Side-chain swaps in a minibinder against a DUF1905 domain-containing protein

The starting design, a 94-residue minibinder, sat with its first helix across an aromatic strand surface of its target, a DUF1905 domain-containing protein. Every structure and binding outcome here came from computation, not experiment.

Target sequence: MLGPMELEFSGEVWHWRGPSPYHFVTVPPPHAAELEAVKRLVTYGWGMIPVAARIGGTPFTTSLFAKDGGFVLPVKDAVRVREGIEVGDTVEVHLTVEGPRPRR

Starting binder: SKYKTLYVIIPTDKTGDFTEAELEQLAEDVLFAAKLRIHDAGIPAGTRPIYEFIIGNYVYRLILDLDEDEDGDLTAKVKIYLKDKKTGKERRLR

Here is the predicted structure of the unmutated complex.
């Protein structure tokens, strides 16, 4: 691998009603398997993998979170509103996997 | 040192006691929710979220102790208590 890991996929936005309601896109299985193979090298704990993401014209930073045997991408409210995204919409996701952030 | 407490009151349509399986799922959901809040808000390690689910006269209190291990990685412990709102008595469920 000569450069940072980059992923591109489409996914349906879904809503999690848990104790902190949030919107996610699930990482498709082929990419999830790729992430699992390198997770130990790129996570900073709790299965969180830092990423630079873009949906539509909106870039944002966040982490992929391990959930239900795979990975999910949180779609922050600001991104969802800016892009006019509703639950059930299919979005195109571009991710660049970042390394662990420096500790302070 | 004193942890910063974050209270989260969760509305629920639950009409009876949580089963053991439901409590386990709730602990997992609360842990995941806390990770999201810490990640989004940038809340320092040592924050102690308390999640409360109110059903009639009872409150299920889930106390999430977030800490760092010797390598600086985040760790978590979830304690679950059942509180009677009228008497204030609390007992630990897990």
């Amino acid at each position: 691998m000569l450069g940072p890991m980059e992923l591109e996929f489409s996914g349906e936005v879904w809503h999690w009603r848990g104790p902190s309601p949030y919107h996610f896109v699930t990482v498709p299985p082929p990419h999830a398997a790729e992430l699992e193979a390198v997770k130990r090298l790129v996570t900073y704990g709790w299965g969180m993998i830092p990423v630079a993401a873009r949906i539509g014209g909106t870039p944002f930073t966040t982490s992929l979170f391990a959930k239900d045997g795979g990975f999910v991408l949180p779609v922050k409210d600001a991104v969802r509103v800016r892009e006019g995204i509703e639950v059930g919409d299919t979005v195109e996701v571009h991710l660049t996997v970042e390394g662990p952030r420096p500790r302070r | 040192s004193k942890y910063k407490t974050l209270y989260v009151i969760i509305p629920t349509d639950k009409t009876g006691d949580f089963t053991e399986a439901e409590l386990e799922q709730l602990a997992e959901d609360v842990l995941f929710a806390a990770k999201l809040r810490i990640h989004d808000a940038g809340i320092p390690a040592g924050t102690r979220p308390i999640y409360e689910f109110i059903i009639g006269n009872y409150v299920y209190r889930l106390i999430l102790d977030l800490d760092e291990d010797e390598d600086g990685d985040l760790t978590a412990k979830v304690k679950i208590y059942l509180k009677d709102k009228k008497t204030g008595k609390e007992r630990r469920l897990r």

Binder Phe32 and Leu36 both lay against target Trp16, Phe24 and Phe65, while binder His39 hydrogen-bonded to target Ser63. Target loops bearing Pro19 and Trp46 also met the binder. Each variant was compared with its parent, the best design up to that point.

Valine in place of Phe32, with asparagine in place of Leu36, ranked far lower. No reliable pose emerged, perhaps because the smaller and more polar pair covered the target's rings poorly.

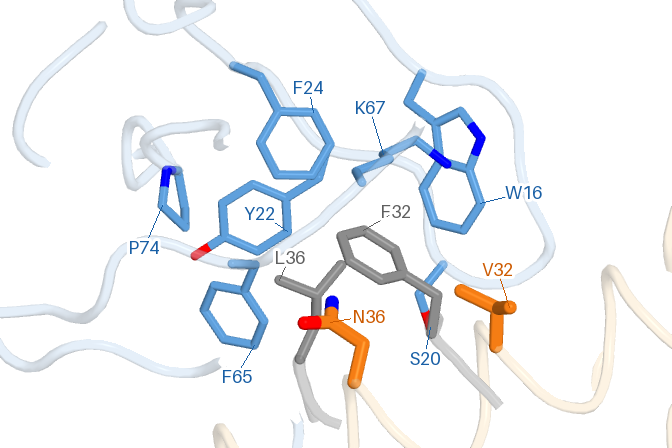
Valine in place of Phe32 and asparagine in place of Leu36, overlaid on the parent's pose near target Trp16 and Phe65 (old side chains gray, new orange, target blue). Only one of the repeated predictions is pictured each time, with dashes for its possible hydrogen bonds; only those that persist from model to model count as bonds in the text.

Tyrosine in place of Phe32 and threonine in place of Lys35 were predicted to be neutral, and the parent stayed. The binder docked differently: its new ring met target Tyr22, Phe65 and Pro74, and position 35 left target Trp46 for Pro19 and Ser20.

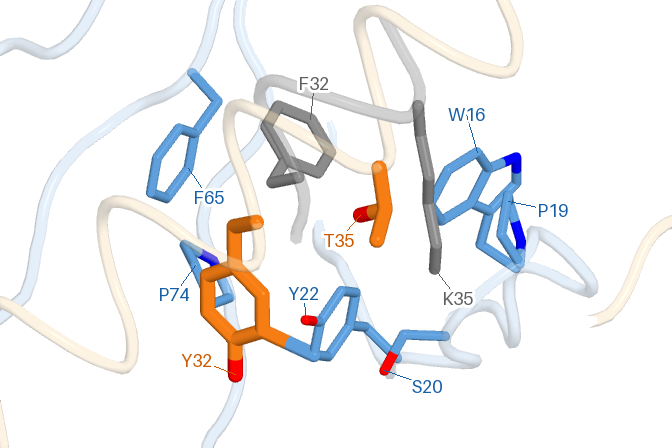
Tyrosine in place of Phe32 and threonine in place of Lys35, in the variant's pose near target Pro19 and Phe65.

Aspartate in place of Glu28, tyrosine in place of Ala33 and threonine in place of Lys77 ranked about level and were not kept. Only the tyrosine made steady contact, adding target Tyr22 to alanine's partners, while binder Tyr51 lost target Pro19.

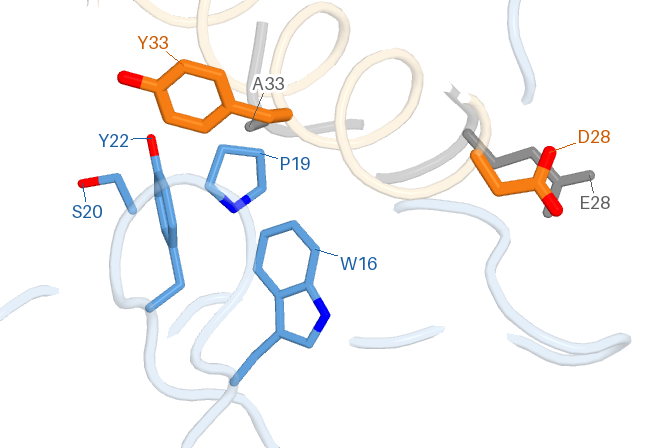
Tyrosine in place of Ala33 and aspartate in place of Glu28, with target Trp16 and Tyr22.

Serine in place of Thr12, with aspartate in place of His39, ranked higher and became the parent. Position 12 made no steady contact. Aspartate kept histidine's contacts with target Met48, Ser63 and Phe65, lost Thr62, and added hydrogen bonds to Tyr44 and, through backbone, Arg104. A short carboxylate may suit the two target hydroxyls, although binder Glu68 also gained a salt bridge to target Arg103.

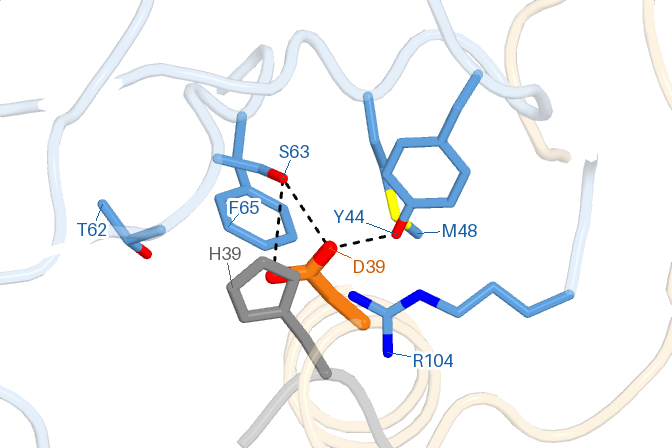
Aspartate in place of His39, with target Tyr44, Ser63 and Arg104.

Glycine in place of Leu36, glutamate in place of Asp73 and phenylalanine in place of Leu74 gave a far poorer predicted binder. It could not be placed reliably. The old residues had met the target's aromatic patch, Lys39 and Trp46, respectively. Glycine removes packing surface and can loosen a helix, making it a plausible culprit.

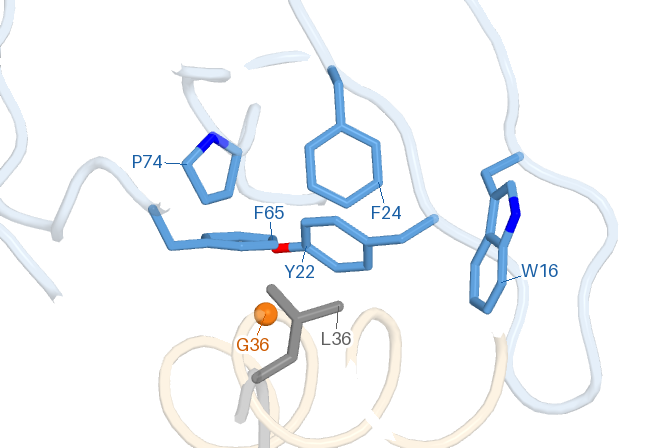
Glycine in place of Leu36, with target Tyr22, Phe24 and Phe65.

Leucine in place of Asp29 and isoleucine in place of Leu36 were predicted to impair binding severely. Both original residues had touched target Trp16, but this variant had no dependable pose. Isoleucine branches nearer the backbone than leucine, so shape may matter beyond hydrophobicity.

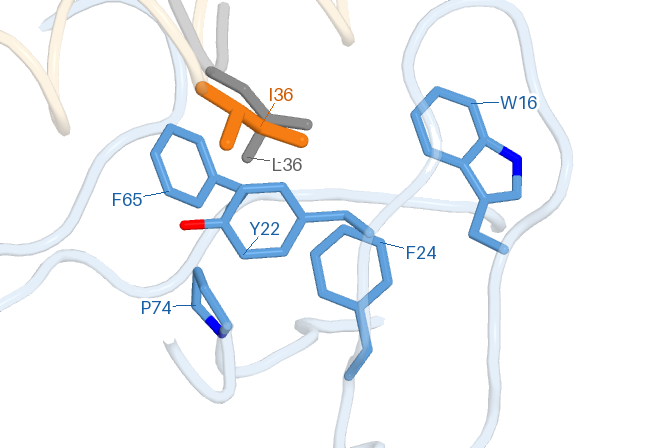
Isoleucine in place of Leu36, with target Trp16, Phe24 and Phe65.

Leucine in place of Asp29, now with valine in place of Leu36, also ranked far lower. Binder Leu29 kept aspartate's partners, but the pose shifted, and the shorter valine reached only target Tyr22 and Phe65, losing Trp16 and Phe24.

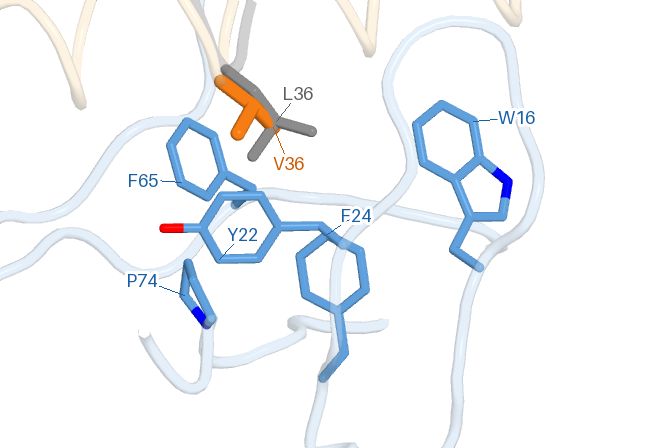
Valine in place of Leu36, with target Tyr22, Phe24 and Phe65.

Glutamate in place of both Leu36 and Asp39 was predicted to be deleterious. In a different pose, binder Glu36 only grazed the target, and Glu39 bonded to target Trp16 instead of Tyr44 and Ser63. Burying a charge among aromatic rings was probably costly.

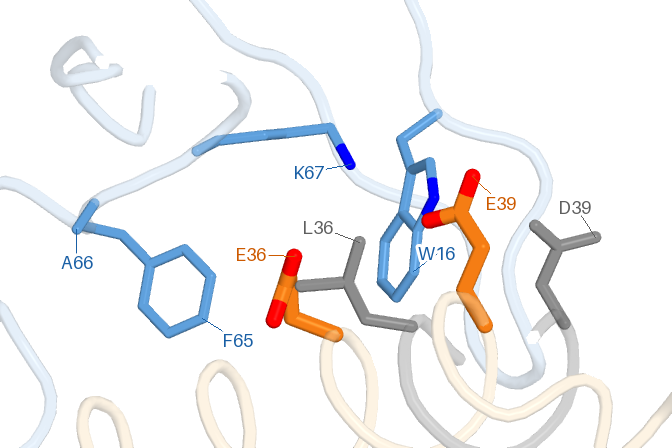
Glutamate in place of Leu36 and Asp39, in the variant's pose near target Trp16 and Lys67.

Valine in place of both Asp29 and Ala45, plus methionine in place of Leu74, ranked much lower. As the pose shifted, binder position 29 lost target Trp16, and positions 45 and 74 lost target Trp46, suggesting poorer coverage of both tryptophans.

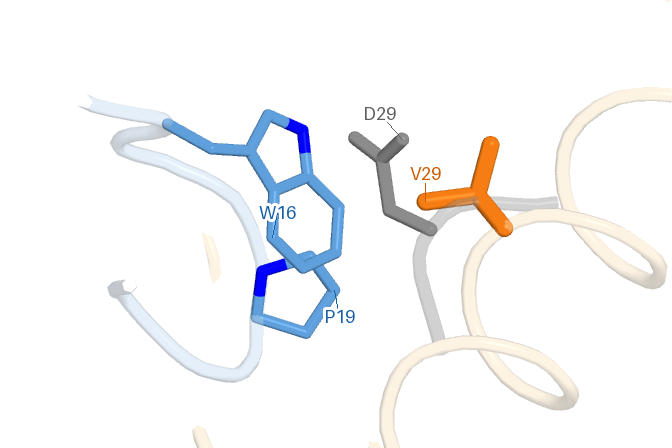
Valine in place of Asp29, with target Trp16 and Pro19.

Glutamine in place of Asp13 and tryptophan in place of Phe32 made a much poorer predicted binder. The larger ring kept phenylalanine's partners and added target Val72. Binder position 13 lost a faint contact with target Arg17, and binder Glu68 lost its salt bridge. These changes hardly explain so large a drop.

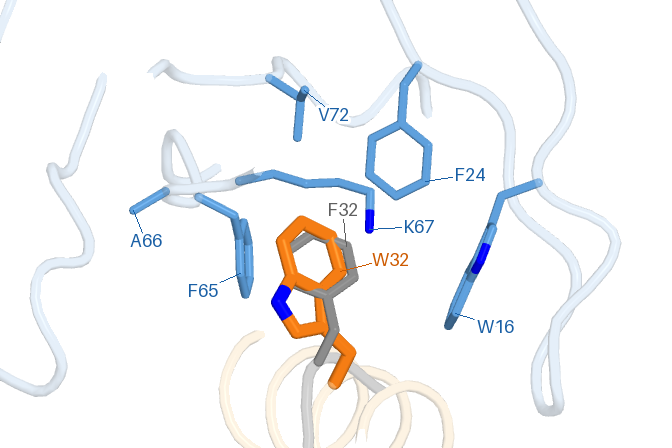
Tryptophan in place of Phe32, with target Trp16, Phe65 and Val72.

With valine in place of Ile10 and isoleucine in place of Asp29, the design ranked lower. Both positions still touched target Pro19, but the pose moved. Binder Asp39 lost its bond to target Tyr44, and gains elsewhere apparently did not offset the losses.

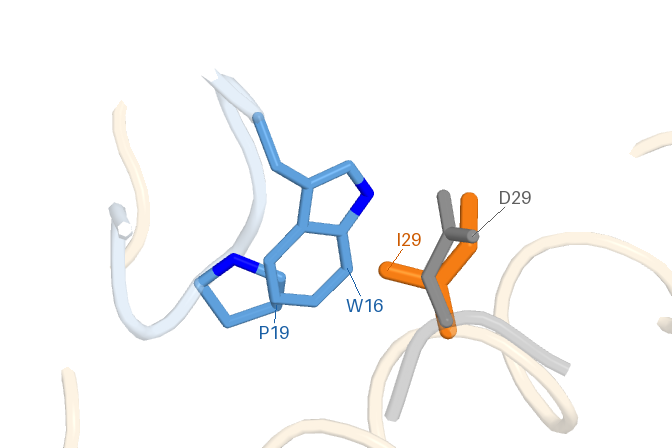
Isoleucine in place of Asp29, with target Trp16 and Pro19.

Leucine in place of Asp39 and glutamine in place of Glu70 were predicted to impair binding. Position 70 had no steady contact. In a shifted pose, leucine rested on target Phe65 and Pro74, but its hydrocarbon side chain could not replace aspartate's hydrogen bonds.

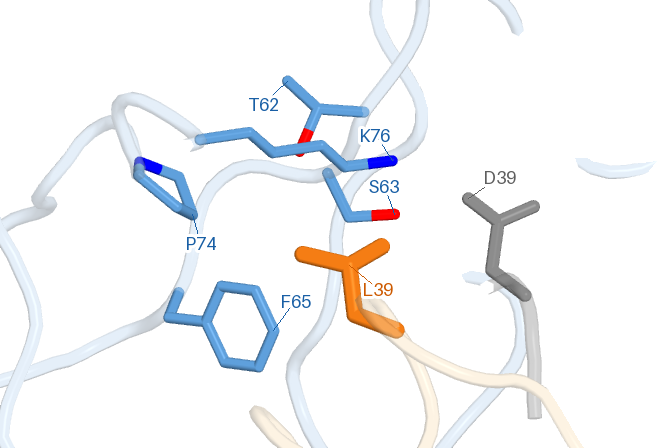
Leucine in place of Asp39, in the variant's pose near target Ser63, Phe65 and Pro74.

Alanine in place of Phe32, with aspartate in place of Glu70, was predicted to be strongly deleterious. No convincing pose remained. Because binder Glu70 had lacked a steady partner, losing the ring from the target's aromatic patch was the likelier cause.

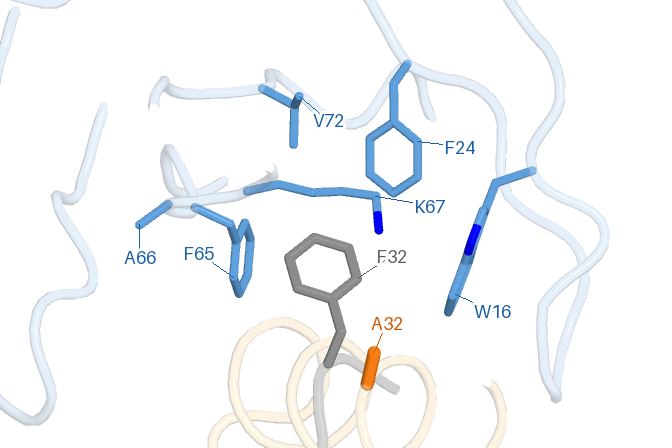
Alanine in place of Phe32, overlaid on the parent's pose near target Trp16, Phe24 and Phe65.

Glutamine in place of Asp71 and isoleucine in place of Ala76 gave a better predicted binder, which became the parent. Position 71 only skimmed the target before and after. Isoleucine reached target Trp46, which alanine had not, and binder Leu31 and Lys35 joined it as the pose shifted. Fuller burial of that ring may explain the gain.

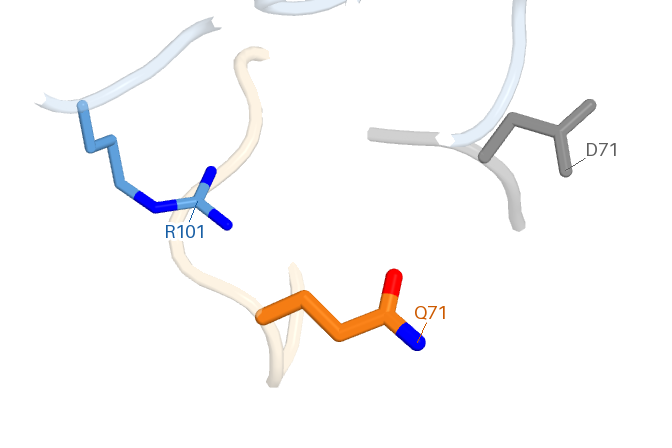
Glutamine in place of Asp71, in the variant's pose near target Arg101.

Glycine in place of Asp29 and methionine in place of Leu74 ranked far lower. Packing dwindled to glancing contact at both sites, against target Trp16 and Pro19 for the first and target Tyr44 for the second. Either loss could have contributed.

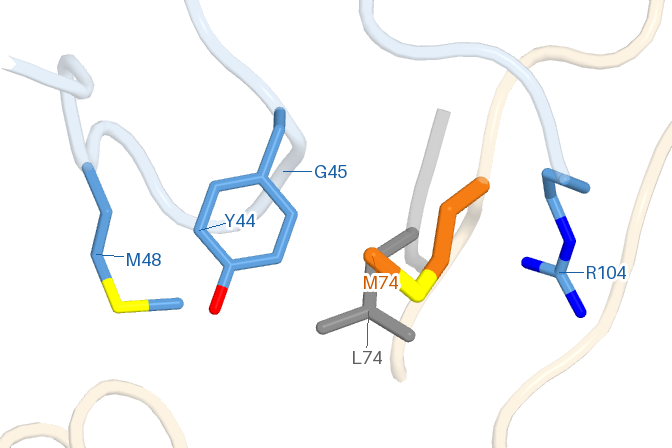
Methionine in place of Leu74, with target Tyr44 and Gly45.

Histidine in place of Lys14, tyrosine in place of Ala33 and methionine in place of Asp73 were predicted to improve binding greatly, and were kept. Where lysine had simply touched target Gly18, histidine bonded to its backbone and lay against Arg17. Tyrosine extended from target Trp16 to Pro19, Ser20 and Tyr22. Methionine replaced a scarcely engaged aspartate and ran along target Thr43, Tyr44 and Gly45. The same tyrosine had appeared in a neutral variant, so it cannot be credited alone.

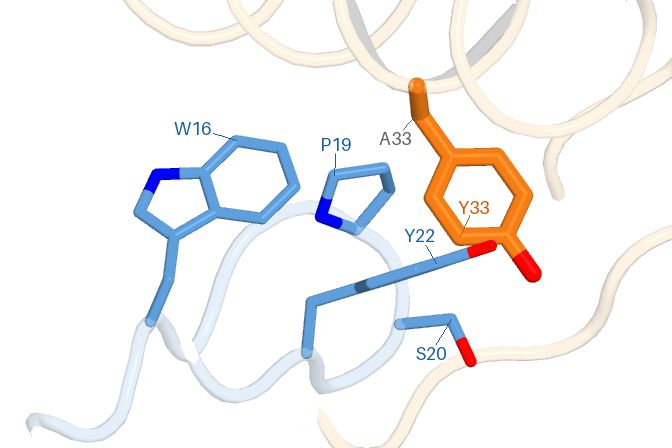
Tyrosine in place of Ala33, with target Trp16, Pro19, Ser20 and Tyr22.

That variant was the best overall, ranking far higher than the start with a confidently predicted interface. It carried Ser12, His14, Tyr33, Asp39, Gln71, Met73 and Ile76.

Final binder: SKYKTLYVIIPSDHTGDFTEAELEQLAEDVLFYAKLRIDDAGIPAGTRPIYEFIIGNYVYRLILDLDEDEQGMLTIKVKIYLKDKKTGKERRLR

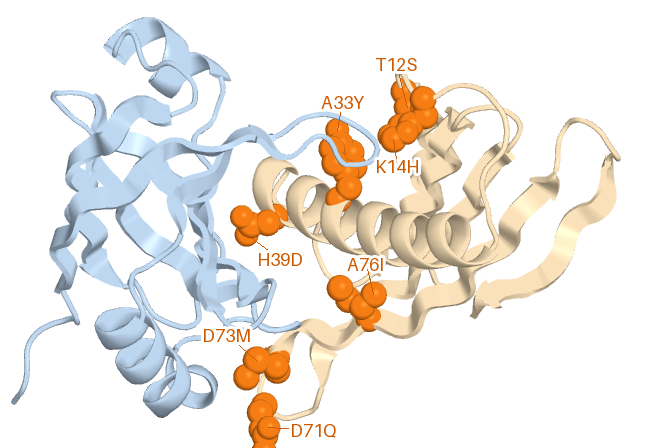
The final complex, with the target pale blue, the binder pale orange and side chains differing from the start as orange spheres.

The predictions favored a binder helix presenting Phe32 and Leu36 to the target's aromatic patch, with a short hydrogen-bond acceptor, Asp39, facing target Tyr44 and Ser63. Around that core they favored hydrophobic binder residues at 73, 74 and 76 against the target loop from Thr43 to Trp46, and polar rings at 14 and 33 against the loop from Arg17 to Ser20.

Because swaps came in groups, the cautions are inferences. The predictions argued against replacing binder Leu36, even with similar hydrophobes, and against small residues or tryptophan at 32. They also disfavored glycine or aliphatic residues at 29, glutamate or leucine at 39, and methionine or phenylalanine in place of Leu74.